Biochemist: Which surface does the nanobody cover on our target, a bacterial cyclophilin TM1367-like domain-containing protein? These are the sequences, each numbered sequentially rather than by an antibody scheme.

Target: MRITITWPSGEAAAELRDTPSSRAVWDALPIESRAQTWGDEVYFDIGVDLELEPDAADVVDAGAVCYWPPGSALAIPFGPTPVSHGDECRLASAANVLGALDGDATALATLSSGDVIRVARAG

Starting nanobody: QVQLVESGGGLVQAGGSLRLSCAASGSTSDIYPYGWYRQAPGKERELVAAIFLKFNYTYYADSVKGRFTISRDNAKNTVYLQMNSLKPEDTAVYYCAAGPFGSRSEYWGQGTQVTVSS

Backbone model:
């Protein structure tokens, strides 16, 4: 399942794994939301309520596309957050890892808090 | 613009309690997460607690979990940090912060000193 993510100053593509959370998010696309930042992480509410999966994690690779249940949100770190130790990408709590961005996740650094963000099926 | 004013710091014996207050003014209500950082001498500033009002979610650092509680009084536009079972290692300047944490857009108070004596 391939998706596109767009914001005023950039865009990225991602591949989603075949998981219950990924399918639920895929079925809800397209989504438009307002993004916020938390250190080197972008997150935004998607209005989809899902439970944690058995392989949920709070430390992930840069560019991981995650679903964070407390906010019904997608969360995509691209570097350290306020709770990271060193250079790790650490979320506020465990999240379902849905997939990963193509290429260099630091493209997200161009996003400003409050930007409109869109997620759509790539085809 | 957001302006933050901390109060409630002071000297307290180990095992005691203290409540910090952070009065917010300006265009603040429910747009930003609020939090408390602390910085001890010679150490880096660390996030100890945050409240994400939009999601009704609270974060606590492991070192304070179970002892500290962050809360907000919407009517007074004030964020609190209730600190119980205080330890000497909790000695630090405590800063209230609001906004996109870890960004240049973050708002900060001037800090309030908390000193825990043994």
């Amino acid at each position: 399942m391939r998706i596109t993510i767009t914001w005023p100053s950039g865009e990225a593509a991602a591949e989603l794994r075949d998981t219950p959370s990924s399918r639920a998010v895929w079925d809800a696309l397209p989504i438009e939301s307002r993004a916020q930042t938390w250190g080197d992480e972008v997150y935004f509410d998607i209005g989809v309520d899902l439970e944690l999966e058995p392989d949920a994690a709070d430390v992930v690779d840069a560019g991981a596309v995650c679903y964070w249940p407390p906010g019904s949100a997608l969360a995509i770190p691209f570097g350290p957050t306020p709770v990271s130790h060193g250079d790790e990408c650490r979320l506020a709590s465990a999240a379902n890892v849905l997939g990963a961005l193509d290429g260099d996740a630091t493209a997200l650094a161009t996003l400003s808090s409050g930007d409109v963000i869109r997620v759509a099926r790539a085809g | 613009q957001v302006q933050l004013v901390e109060s409630g710091g002071g000297l307290v014996q180990a095992g005691g309690s203290l409540r910090l207050s952070c009065a917010a003014s300006g265009s603040t209500s429910d747009i930003y997460p609020y939090g408390w950082y602390r910085q001890a001498p010679g150490k880096e500033r660390e996030l100890v607690a945050a409240i994400f009002l939009k999601f009704n979610y609270t974060y606590y650092a492991d070192s304070v979990k179970g002892r500290f509680t962050i809360s907000r009084d919407n009517a007074k536009n004030t964020v609190y940090l209730q600190m119980n079972s205080l330890k000497p290692e909790d000695t630090a300047v405590y800063y209230c912060a609001a906004g996109p944490f870890g960004s240049r857009s973050e708002y900060w108070g001037q800090g309030t000193q908390v000193t825990v004596s043994s």

Structural biologist: It covers a largely hydrophobic patch, with the target's W38, Y43 and W68 on strands, P70 and G71 in a helix, and P82, V83, A92 and S113 in loops. The binder reaches it mainly through CDR2 and CDR3. The structures are computed rather than measured, as is every verdict on binding.

Biochemist: What does Y59M/F101L do to the binder?

Structural biologist: It is predicted to bind better. In CDR2, Y59 touches the target's V83, while the flexible M59 also reaches W38. In CDR3, L101 gives up the phenylalanine's contact with P82 but keeps the W38 packing and the backbone hydrogen bond to G39. Either substitution could be responsible, and both enter the parent sequence.

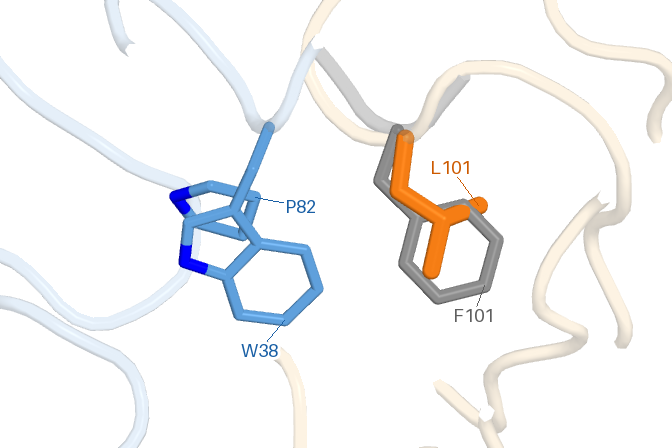
F101L beside W38 and P82, with the old side chain gray, the new one orange and target residues blue. Each close-up shows one of several predicted models, with close polar atoms joined by dashes; the text follows the consensus of the predictions, so the two can differ.

Biochemist: And A50W/F55Y, both in CDR2?

Structural biologist: The modelled interaction gets much weaker. Y55 meets the target's Y43, W68 and G71 just as F55 does. W50 adds V83 to the alanine's W38 contact, but the binder's M59 loses both, and its framework residue L47 leaves W38. The bulky indole may be crowding out its neighbours.

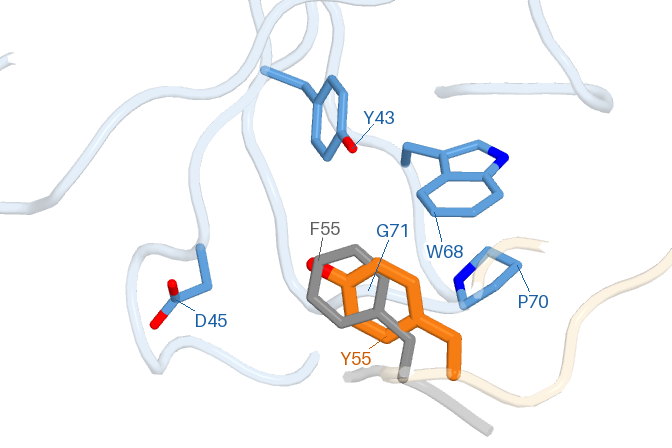
F55Y with the target's Y43, W68, P70 and G71.

Biochemist: How does F55N/L101Y fare?

Structural biologist: It is predicted to destabilize the complex greatly. N55 trades the ring's packing for a hydrogen bond to the backbone of the target's P70. Y101 rests on P82, losing W38 and the bond to G39. The new polar contact seemingly cannot repay those losses.

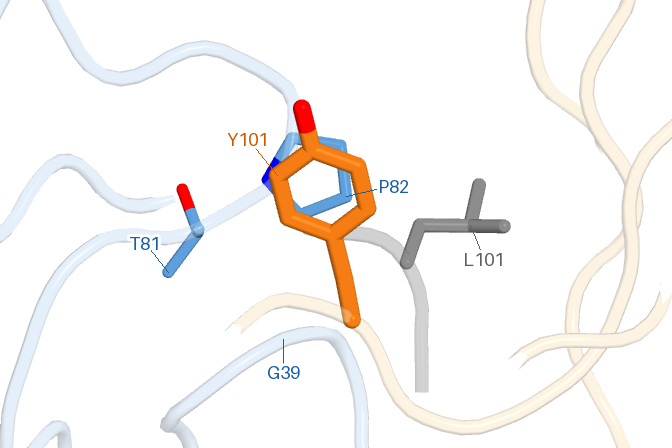
L101Y near the target's G39, T81 and P82, with the old binder laid onto the new pose.

Biochemist: What about I31D/F52P, in CDR1 and CDR2?

Structural biologist: The modelled interface deteriorates sharply. In the parent sequence, I31 only grazes the target's Q36, while F52 lies against W38. The mutant has no reliable placement, so I can only suspect that proline removes useful packing and strains CDR2.

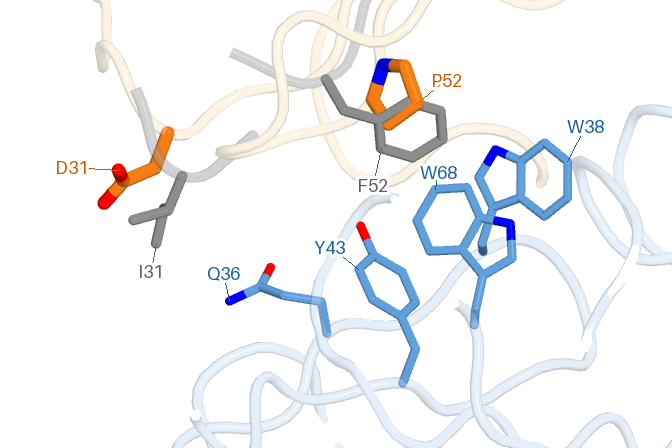
F52P and I31D with the target's Q36, W38, Y43 and W68.

Biochemist: What happens with I31F/Y57L?

Structural biologist: That is predicted to be strongly deleterious. F31 gains packing on the target's R34 and Q36, and its backbone bonds to Q36. In CDR2, however, Y57 lies against W68 and P70 and hydrogen-bonds to S93, whereas L57 keeps only W68. Losing the tyrosine's reach and hydroxyl is the likelier cost.

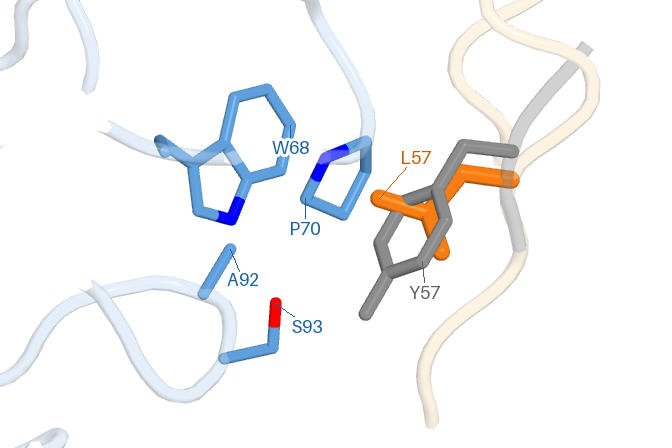
Y57L with the target's W68, P70, A92 and S93.

Biochemist: Suppose we take two histidines, F52H/L101H?

Structural biologist: The mutant is predicted to bind far worse. Both original side chains lean on the target's W38, and polar imidazoles may be poor partners there. That remains a guess, since the model finds no dependable binding position.

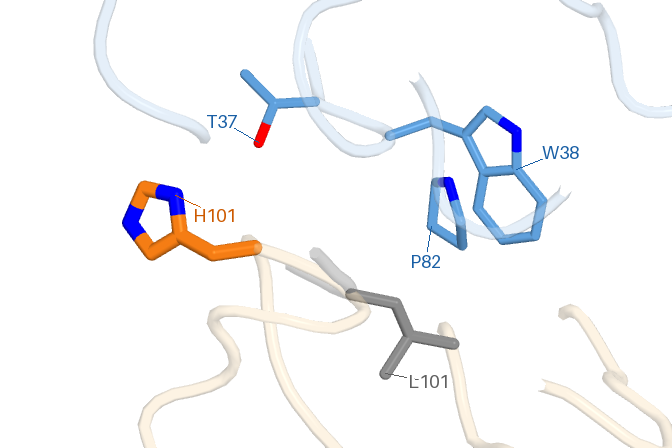
L101H near the target's T37, W38 and P82, with the mutant laid onto the earlier design's pose.

Biochemist: And the smaller side chains of I31A/F52L?

Structural biologist: The modelled interaction weakens greatly. A31 makes a backbone hydrogen bond to the target's Q36, while L52 touches W68 instead of W38. Hydrophobicity alone may not replace a flat ring at position 52.

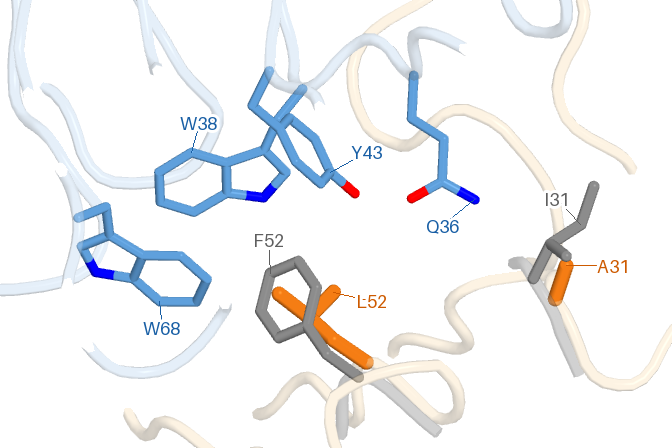
F52L and I31A with the target's Q36, W38, Y43 and W68.

Biochemist: How does that leucine do in F52L/L101I?

Structural biologist: This pair is predicted to be highly deleterious. Here L52 reaches the target's W38 and Y43, but I101 has no lasting contact, giving up W38 and the G39 bond. Isoleucine branches close to the backbone, which might disturb CDR3.

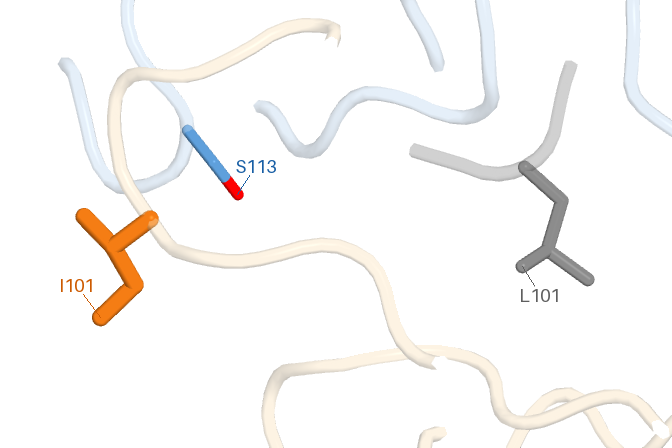
L101I and the target's S113, with the old binder laid onto the new pose.

Biochemist: What comes of A50F/F55D?

Structural biologist: It is predicted to destabilize the complex severely, and no trustworthy pose emerges. Phenylalanine may overfill the space beside the target's W38, while aspartate brings a charge to the site by Y43 and W68, near the acidic D45. Both explanations are tentative.

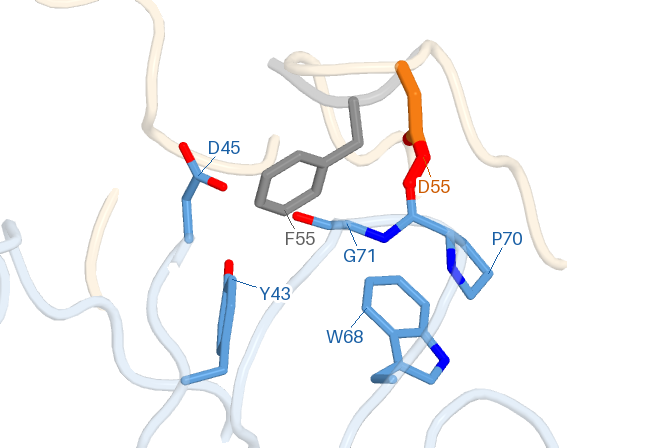
F55D with the target's Y43, D45, W68 and G71.

Biochemist: And F55S/G102N, spanning CDR2 and CDR3?

Structural biologist: The modelled interface gets much worse. S55 merely brushes the target's W68, P70 and G71. N102 packs against G39, which the glycine hardly reaches, but the binder's L47 and L101 both leave W38. New contacts from its F52 to W68 and A92 apparently do not compensate.

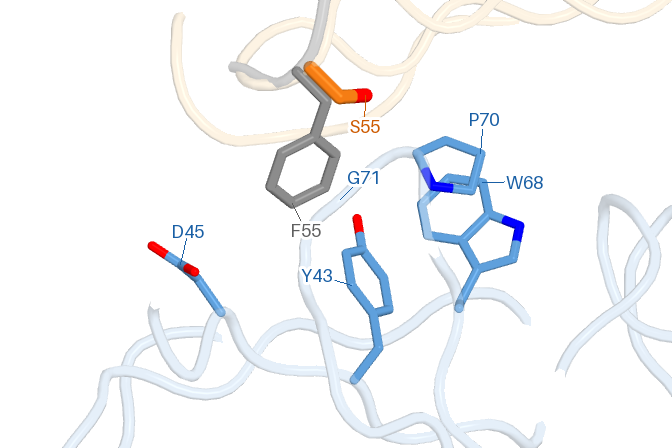
F55S with the target's Y43, W68, P70 and G71.

Biochemist: What if a proline is removed and another added, in F55P/P100A?

Structural biologist: Predicted binding is far worse. P55 touches the target's W68, P70 and G71, though not Y43. In CDR3, A100 exchanges the proline's S113 contact for T37 and a backbone bond to G39, and the binder's L47 leaves W38. These contacts hardly explain so large a drop; proline may distort CDR2.

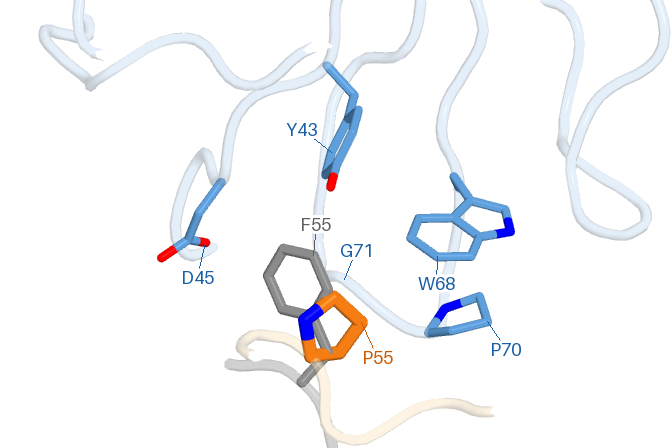
F55P with the target's Y43, W68, P70 and G71.

Biochemist: Where does F55S/Y57W land?

Structural biologist: It is predicted to bind worse. W57 spreads across the target's W68, P70, A92 and S93 but lacks the tyrosine's hydrogen bond to S93. S55 keeps only a faint touch on P70, and the larger ring at 57 seems not to cover these losses.

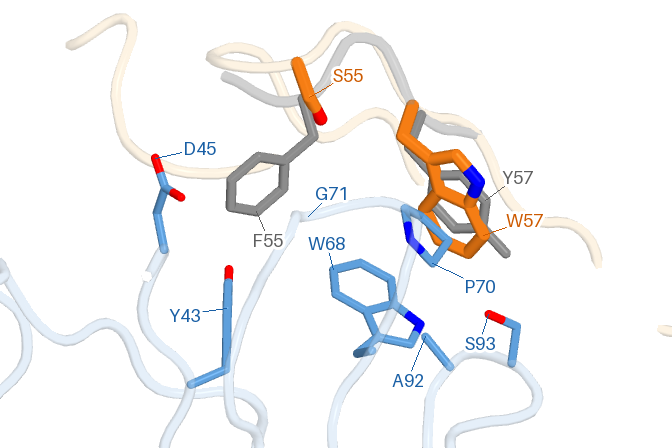
Y57W and F55S with the target's Y43, W68, P70, A92 and S93.

Biochemist: What about F52M/L101F?

Structural biologist: The modelled interaction becomes far weaker. M52 keeps the target's W38 and adds W68, and F101 recovers its starting contacts. Elsewhere, the binder's L47 loses W38 and its P100 loses S113. The reversion may undo an earlier gain, or methionine may lack the ring's rigidity; the contacts don't decide.

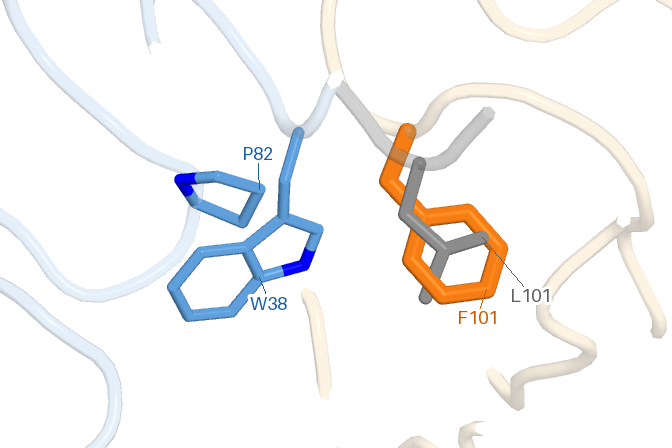
L101F with the target's W38 and P82.

Biochemist: And two alanines, F55A/P100A?

Structural biologist: They are predicted to stabilize the complex. A55 retains only the target's W68, A100 moves from S113 to W38, and the pose shifts. The binder's F52 gains W68 and A92, and its P33 gains W38, although L47 and L101 leave W38 and the L101 bond to G39 goes. Smaller residues perhaps let the nanobody settle differently. Since A100 also accompanies P55, it is no guarantee by itself. This becomes the parent sequence.

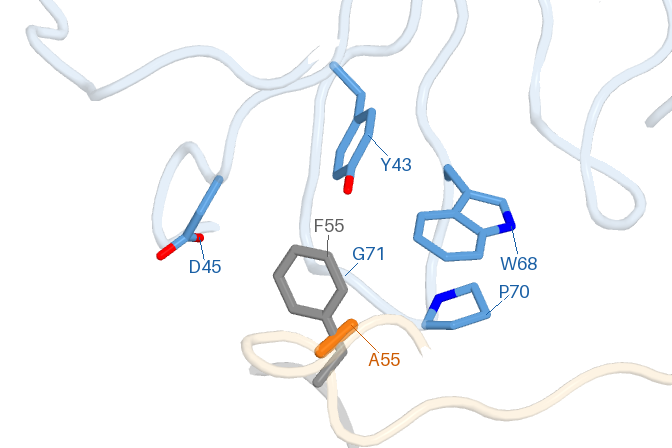
F55A with the target's Y43, W68, P70 and G71.

Biochemist: What does A100G/S103R do in CDR3?

Structural biologist: It is predicted to be very deleterious. G100 swaps packing on the target's W38 for a backbone bond to G39. R103 loses the serine's bond to G39 and scarcely reaches P80, while the binder's R104 loses its bonds to A109 and T110. Extra flexibility and a long charged side chain may unsettle the loop.

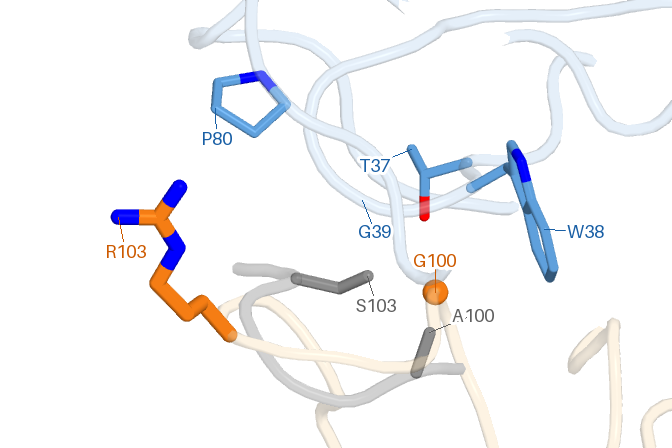
S103R and A100G near the target's W38, G39 and P80, with the old binder laid onto the new pose.

Biochemist: And the amides of I31Q/F52N?

Structural biologist: The modelled interface deteriorates badly, with no credible pose. In the parent sequence, the I31 backbone bonds to the target's Q36, and F52 nestles among W38, Y43, W68 and A92. A small polar asparagine probably cannot fill that hydrophobic site.

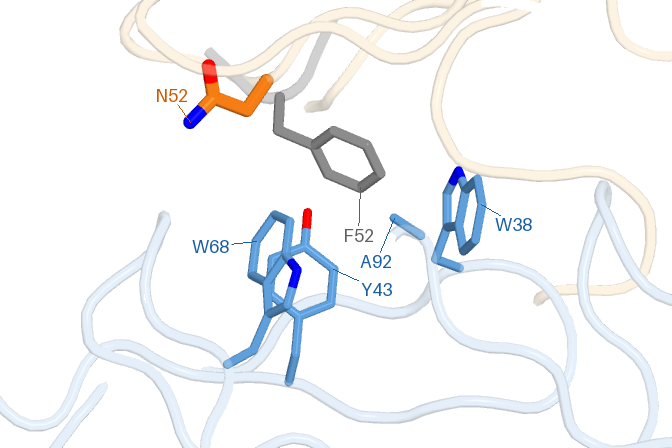
F52N among the target's W38, Y43, W68 and A92, with the mutant laid onto the earlier design's pose.

Biochemist: How about P33V/G99D, in CDR1 and CDR3?

Structural biologist: This mutant is predicted to bind better. V33 packs on the target's W38 as proline does, and D99, like glycine, only skims T37 and W38. The gain appears next door, where the binder's Y32 now packs on T37 and hydrogen-bonds to its backbone and side chain, although CDR3 loses contacts with W38, G39 and A109. Removing proline may free CDR1, but the substitutions aren't separated. Both join the parent sequence.

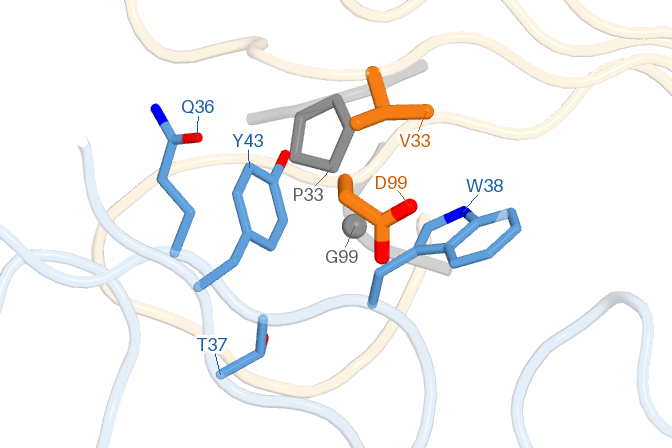
P33V and G99D with the target's Q36, T37, W38 and Y43.

Biochemist: What is the effect of A55Y/S103Y?

Structural biologist: It is predicted to be about neutral. Y55 adds the target's Y43 and G71 to W68, and Y103 trades a backbone bond to S113 for a bond to A109 and packing on T110 and S112. Meanwhile the binder's F52 loses W68, and A100 and G102 lose their bonds to S113. Gains and losses seem to cancel, so the parent sequence stays.

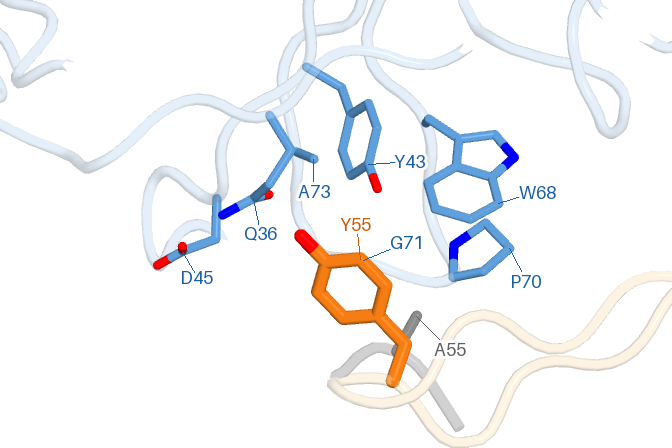
A55Y with the target's Y43, W68, P70 and G71.

Biochemist: Which design comes out best overall?

Structural biologist: The one carrying P33V/F55A/Y59M/G99D/P100A/F101L, which is predicted to bind far better than the start and has a confidently modelled interface.

Final nanobody: QVQLVESGGGLVQAGGSLRLSCAASGSTSDIYVYGWYRQAPGKERELVAAIFLKANYTMYADSVKGRFTISRDNAKNTVYLQMNSLKPEDTAVYYCAADALGSRSEYWGQGTQVTVSS

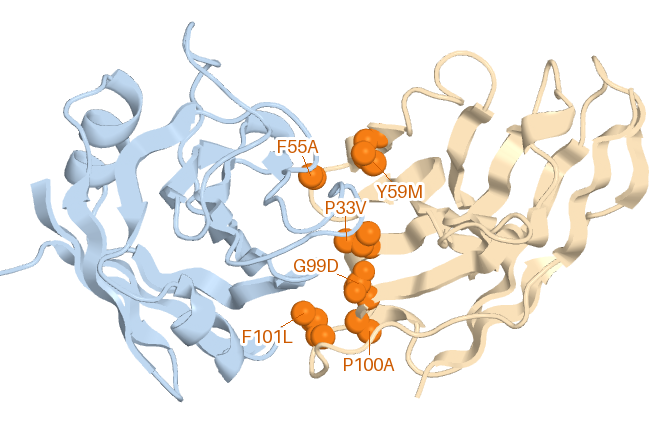
The final complex, with the target pale blue, the binder pale orange and side chains that differ from the start as orange spheres.

Biochemist: So what does this target want from a binder?

Structural biologist: The predictions favor hydrophobic cover for its W38, Y43 and W68, centred on the binder's F52 and supported by V33 and L47, with M59 against the target's V83 and A92. They also favor tyrosines that both pack and hydrogen-bond, Y32 at the target's T37 and Y57 at S93. Small binder residues at 100, 102 and 103 suit backbone bonding to the target's S113. Position 55 needs no ring, as alanine serves alongside A100.

They disfavor replacing F52 or Y57, adding bulk at 50, and putting serine, asparagine, aspartate or proline at 55. Every substitution comes paired with another, however, so these preferences for single positions remain inferences.